Designing a minibinder against a Parcubacteria methyltransferase domain

This site on a methyltransferase domain-containing protein from the Parcubacteria group poses a problem of mixed chemistry. Aromatic and aliphatic side chains lie among loops rich in glycine and proline, so a binder must cover greasy surface without stranding polar backbone groups. All structures and binding effects here are model predictions, and experiments might show otherwise.

Target sequence: MAGTGGFLQPEEIIKQLNIKKGMQVADFGCGAGYFVLPLAKAVGEGLVYAFDVLEQALESVRSRAKLQGLFNIETKRCNLEIPSSSGLPDNSLDMVLLANILFQSSKKIDIIKEAKRVLKKGGELVIIDWQENQPMGPPKELIVSTDSIKKMGRDEALTFKKEILVDKYHWGMVFQK

Starting binder, 63 residues: MTLFDRYEEIIESFDPDKILELAKSLNEDDFRLLIRVIEAFLYNNPDSEEIIKIYSEVMKRAR

Backbone model:
């Protein structure tokens, strides 16, 4: 395990996702863009939408994208807990990523509904969040259990497809619209 | 200099007491920004025990 990294390796995670050149994808709650940039490389001629509530995080994404010569990223400041807040059309995206954002929200279902709304039929929702019963991460009461997320997926008529390997601190799951 | 840049400088000090004291003083939005800055360091330094420890301590204050 030496040298494999103990925390969220975006390129290793992205290899487990069926990302294809030309895809339209979104990172909901993108932060400083550590999934956005590898996603932008992976989709090639496709497009990555990077959403966050914090303009300063989006500025970092834009700066890092420019330094790496990546021009297929669109950033937008929005609160994804608000219905239709992304401004994207229904059924427009191939994939939406929710990495480490659901634990921070009291309106988790509203975020999942917005992700579902913008996904194409057959499009995939990828969710990564904190494992239970480990010392790293947020307080226990904020942890989203795997049983809870599978229930939320069923309630939204999203089909659980598979688990993905993330790291020892996180679980990852793929759902399909 | 952006607030993001200022947080980067503080994190680069690798002073856990200073970083934790900053985290305790922040409102919710600024705390979320601090988290995003630390995550950027983890992306570039995924095996750093120092950064992992800092992140773990700061995350104990997540709300």

Each candidate changes the reference, the best binder so far.

Consider Met59Arg/Arg63Lys. Predicted affinity is lowered, and no reliable pose emerges. Met59, in binder helix 4, lies against target Phe103, Trp130, Gly137 and Pro138, while residue 63 only grazes target Leu142. A charge probably suits that nonpolar patch poorly, though the two changes are not separated.

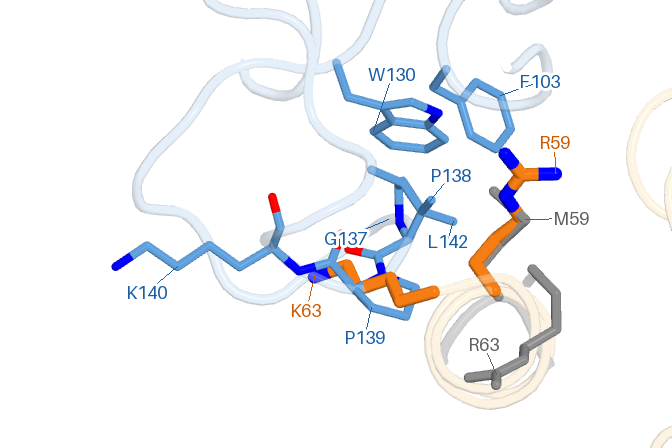
Met59Arg/Arg63Lys, laid onto the earlier pose near target Phe103, Trp130 and Pro138, with old side chains gray, new ones orange and target residues blue. The close-ups each come from a single predicted structure, whose polar contacts are dashed; the text goes by what most predictions agree on, which may be fewer bonds.

Here is the call for Met59Trp: predicted binding is up. The indole keeps target Phe103 and Pro138, gives up Trp130 and Gly137, and adds Gln104, Pro139 and Leu142. A broad ring plausibly covers this patch better than a thin chain. This candidate becomes the reference.

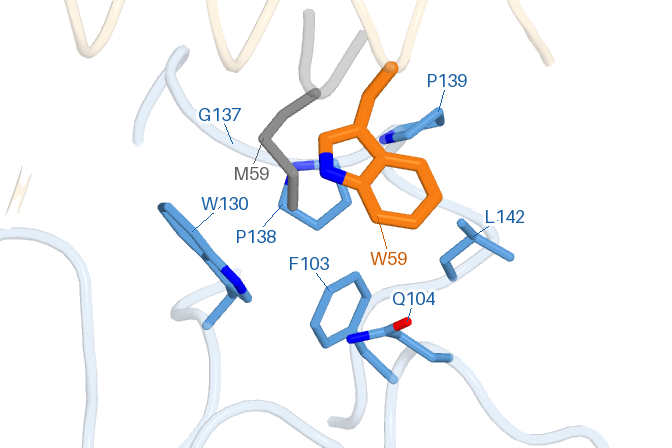
Met59Trp beside target Phe103, Gln104, Pro138, Pro139 and Leu142.

The Leu33His substitution reduces modelled affinity. In binder helix 3, leucine rests on target Leu54 and Gln56, which histidine hardly reaches, and binder Tyr43 loses target Phe35. The polar ring seems a poorer fit than leucine.

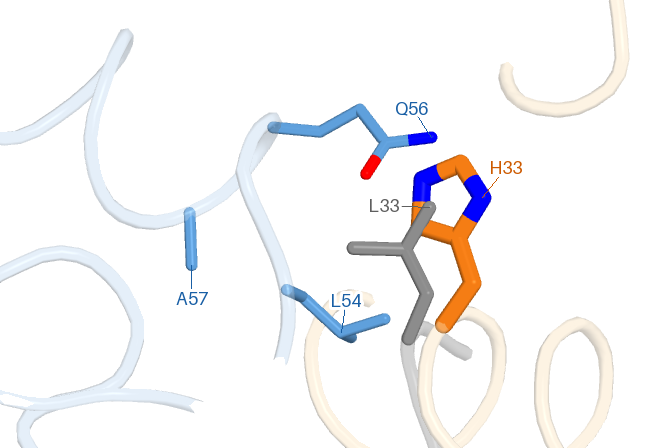
Leu33His near target Leu54, Gln56 and Ala57.

Consider Arg32Phe/Glu39Tyr. Predicted affinity falls sharply, leaving no dependable pose. In helix 3, Arg32 lies on target Leu54 and Glu39 brushes target Phe7. Two bulky rings may crowd this face, but either could be responsible.

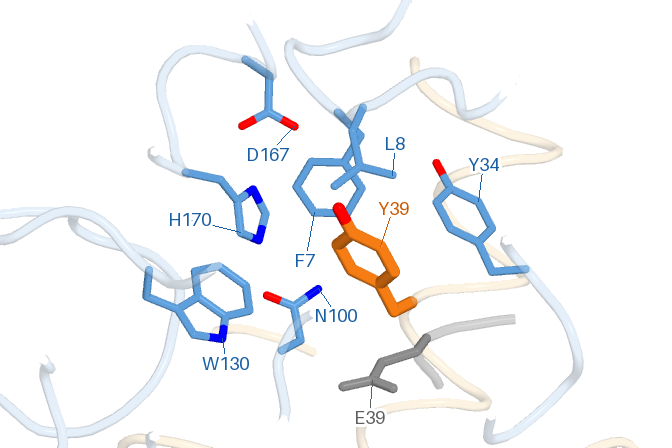
Glu39Tyr near target Phe7, Tyr34, Asn100 and Trp130.

For Glu39Asp/Ala40Lys/Leu42Val, the call is that computed binding is far down, again without a trustworthy pose. In the reference, Ala40 sits against target Tyr34, Leu42 against Phe7, and Glu39 contributes little contact. Lysine may not fit alanine's space, or valine may fall short of Phe7.

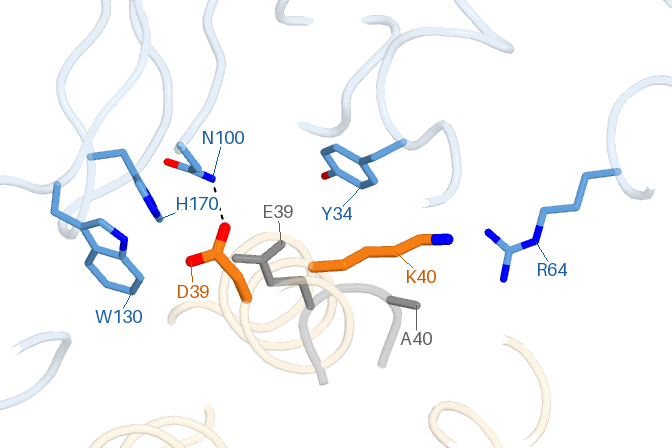
Glu39Asp/Ala40Lys near target Tyr34, Arg64 and Asn100.

The Asp47Thr substitution greatly reduces predicted affinity, and the pose becomes uncertain. This binder loop residue only skims target Gly5 and Gly6, so its contacts do not explain the loss. A branched side chain might disturb the turn between helices 3 and 4.

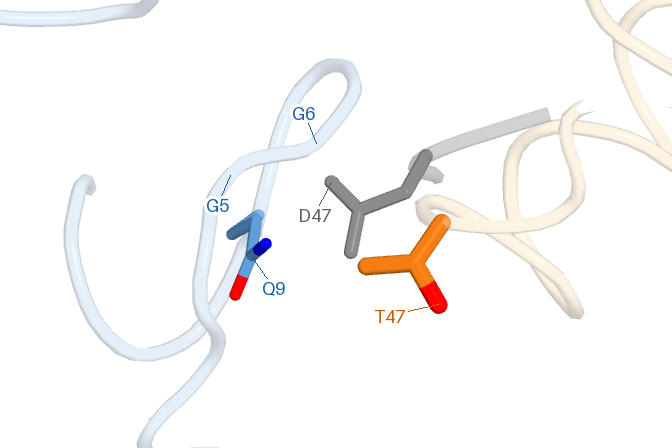
Asp47Thr near target Gly5, Gly6 and Gln9.

Consider Asn44Glu/Ile52Val. Modelled affinity is raised. Glutamate, in helix 3, preserves asparagine's hydrogen bond and packing with target Tyr34. Valine, in helix 4, retains target Met136 and Tyr169 but releases Trp130. Elsewhere, binder Glu49 gains a salt bridge to target Lys168, and binder Arg32 and Lys60 gain hydrogen bonds to target Gln104 and the Pro135 backbone. The benefit may come from this resettling. Both changes are carried forward.

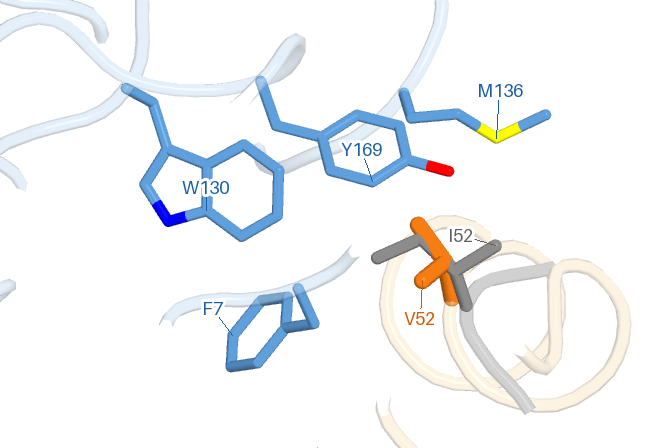
Ile52Val near target Trp130, Met136 and Tyr169.

Here is the call for Ile35Leu/Asp47Gly/Lys60Asn: predicted binding is down. Binder position 35 has no lasting target contact either way, and glycine drops a faint one with target Gly6. In helix 4, Asn60 hydrogen-bonds to the backbone of target Gly137 instead of Pro135, keeping Pro139 but losing Pro138. Glycine could loosen the binder's loop, but no single cause is established.

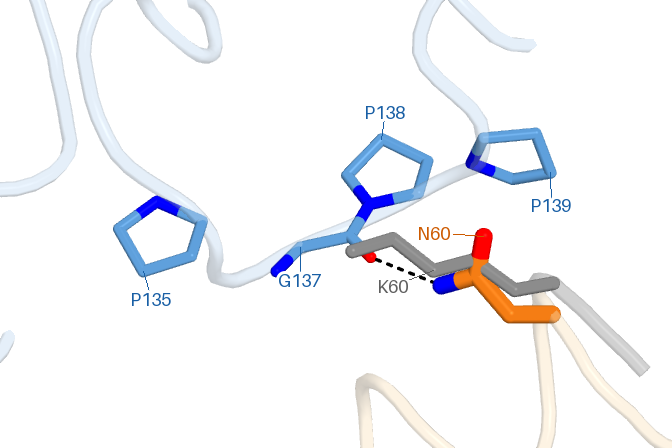
Lys60Asn beside target Pro135, Gly137, Pro138 and Pro139.

The Tyr43Asp/Pro46Gln/Tyr55Phe combination severely reduces computed affinity and yields no credible pose. In the reference, helix 3 residue Tyr43 nestles among target Phe7, Leu8, Pro10, Tyr34 and Phe35. Loop residue Pro46 makes a backbone hydrogen bond with target Phe7, and Tyr55 in helix 4 leans on target Trp130. Putting a carboxylate into that nonpolar cluster is a likely cost, although all three changes could matter.

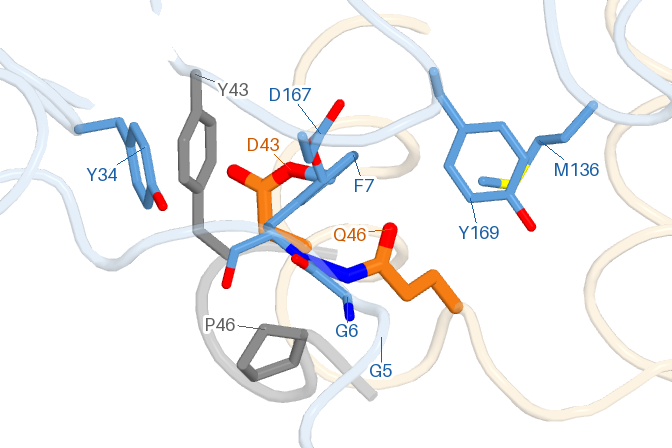
Tyr43Asp/Pro46Gln, with target Gly6, Phe7 and Tyr34.

Consider Glu50Arg. Predicted affinity is lowered. Neither side chain at this helix 4 position stays in touch with the target, although binder Arg32 loses its hydrogen bond to target Gln104. Any effect of the charge reversal is presumably indirect.

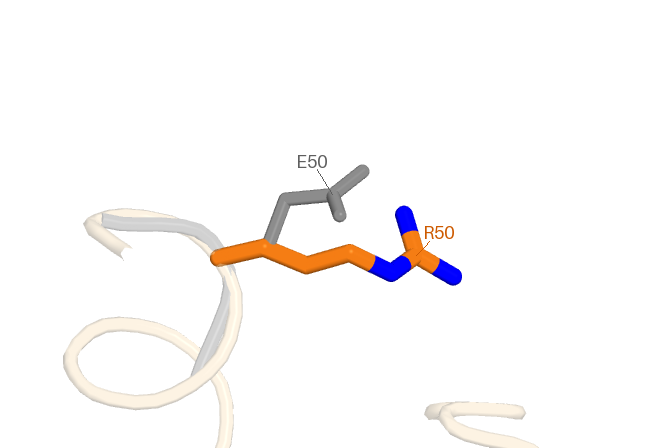
Glu50Arg, with no target residue close enough to draw.

The call for Leu3Val/Glu49Gln is that modelled binding is steeply down. In helix 1, valine gives up leucine's marginal contact with target Gln56. In helix 4, glutamine trades the salt bridge to target Lys168 for glancing contacts with Lys168 and Tyr169. Losing the charge pair is a plausible cause, but it is not tested alone.

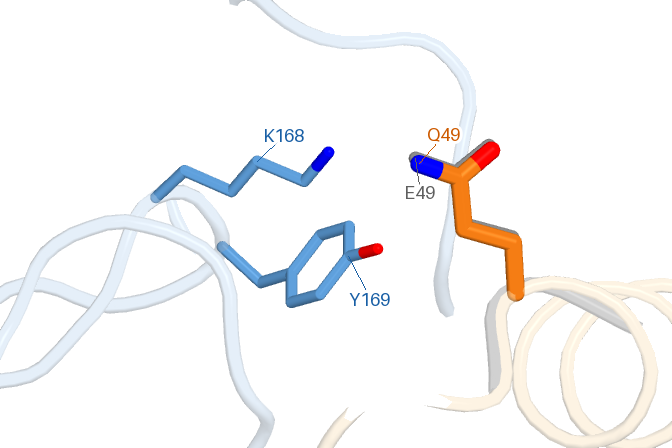
Glu49Gln near target Lys168 and Tyr169.

The Arg32Gln/Ala40Asn pair reduces predicted affinity. Gln32 still hydrogen-bonds to target Gln104, and Asn40 still lies against target Tyr34, so the contacts leave this result unexplained.

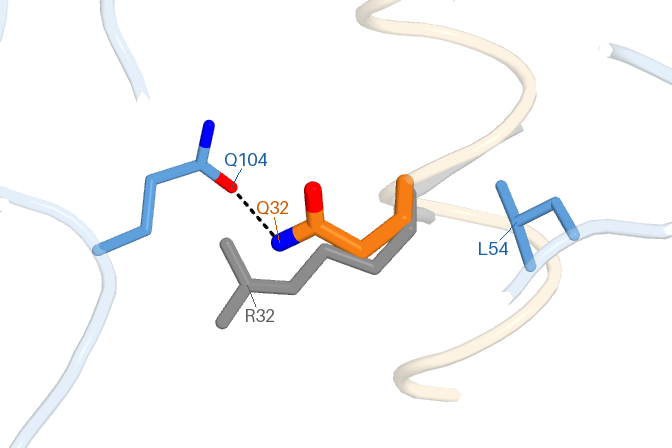
Arg32Gln near target Leu54 and Gln104.

Consider Arg36Thr/Ser56Thr/Lys60Asn. Computed affinity is raised. In helix 3, Thr36 gives up arginine's salt bridge to target Asp52 and contact with Leu54, settling against Gly31 and Ala32. In helix 4, Thr56 retains serine's contact with target Met136 and hydrogen bond to the Gly137 backbone, which Asn60 now also bonds. Binder Trp59 regains target Pro139. Compact polar residues may let the helices sit closer, but Lys60Asn also appeared in a losing candidate, so credit belongs to the set. All three enter the reference.

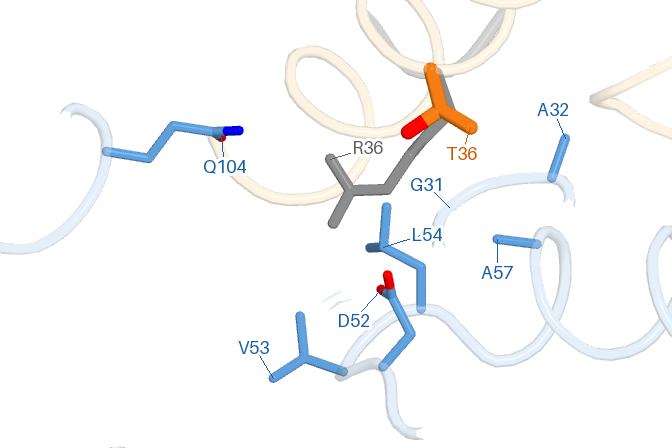
Arg36Thr near target Gly31, Ala32, Asp52 and Leu54.

Here is the call for Arg32Lys/Tyr43Asn: predicted binding is far down. Lysine keeps arginine's contact with target Leu54, whereas asparagine holds only Tyr34 from the cluster around tyrosine. Binder Glu44 and Pro46 also lose their hydrogen bonds to target Tyr34 and Phe7, suggesting that the ring steadies its neighbors.

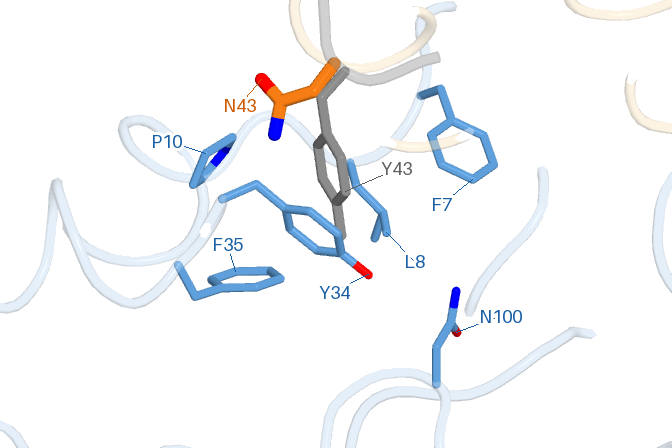
Tyr43Asn among target Phe7, Leu8, Pro10, Tyr34 and Phe35.

The Glu39Asn substitution is about neutral for modelled affinity, and the reference stays. Glutamate just brushes target Asn100 and asparagine makes no persistent contact, so this charge appears dispensable.

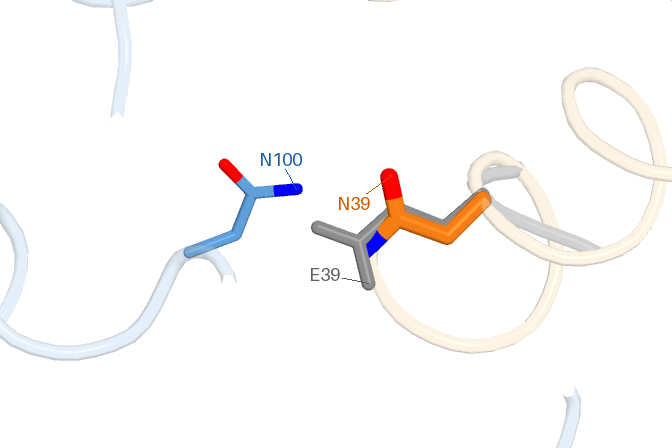
Glu39Asn near target Asn100.

Consider Leu42Phe. Predicted affinity is lowered. The ring keeps target Phe7 and adds Trp130, but neighboring binder Tyr43 loses target Phe7 and Leu8. The added bulk may displace a more valuable side chain.

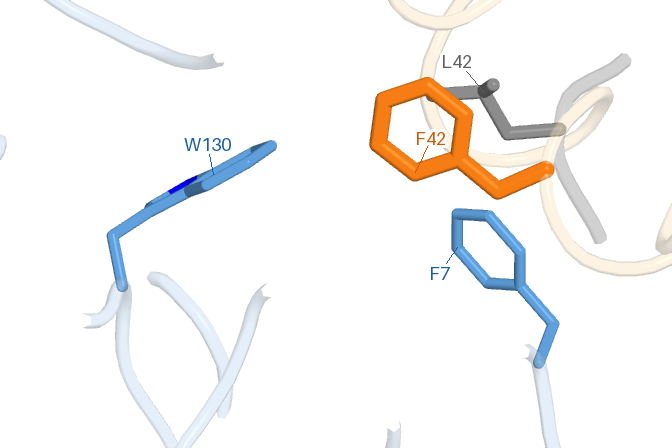
Leu42Phe beside target Phe7 and Trp130.

For Tyr43Glu, the call is that computed binding is sharply down. Glutamate forms a salt bridge with target Arg64 but keeps only Tyr34 of tyrosine's partners, and binder Ala40 and Glu44 both lose target Tyr34. This lone change supports the inference that a charge pair cannot replace the ring's packing.

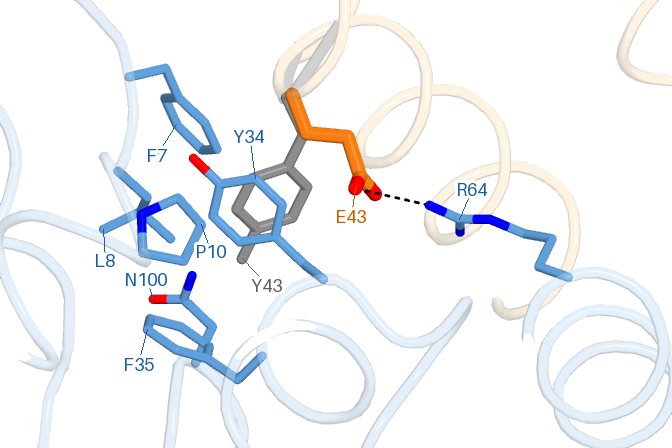
Tyr43Glu near target Phe7, Tyr34, Phe35 and Arg64.

The best design carries Arg36Thr/Asn44Glu/Ile52Val/Ser56Thr/Met59Trp/Lys60Asn. It is predicted to bind far better than the starting binder, with a confidently modelled interface.

Final binder: MTLFDRYEEIIESFDPDKILELAKSLNEDDFRLLITVIEAFLYENPDSEEIVKIYTEVWNRAR

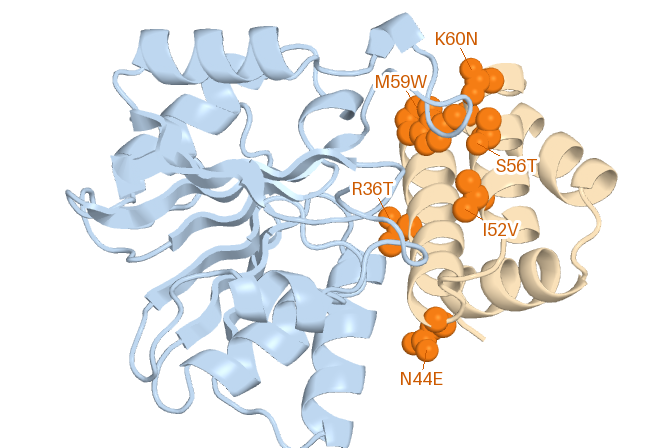
The final complex, with target pale blue, binder pale orange and side chains that differ from the start as orange spheres.

The predictions favor two aromatic anchors on the binder: Tyr43 in the target's Phe7, Leu8, Pro10, Tyr34 and Phe35 cluster, and Trp59 across target Phe103, Pro138, Pro139 and Leu142. Around them they favor modest nonpolar side chains, with Leu33 on target Gln56, Ala40 on Tyr34, Leu42 on Phe7 and Val52 on Met136. Compact Thr36 suits target Gly31 and Ala32, while Thr56, Asn60 and Glu44 supply hydrogen bonds to the target's Gly137 backbone and Tyr34, though these four are supported only in combinations.

The predictions argue against small polar or acidic residues at binder position 43, histidine at 33, phenylalanine at 42 and, less certainly, a charge at 59. They also favor keeping binder Asp47, Glu50 and probably Glu49, even though these make little or no steady target contact in the final model.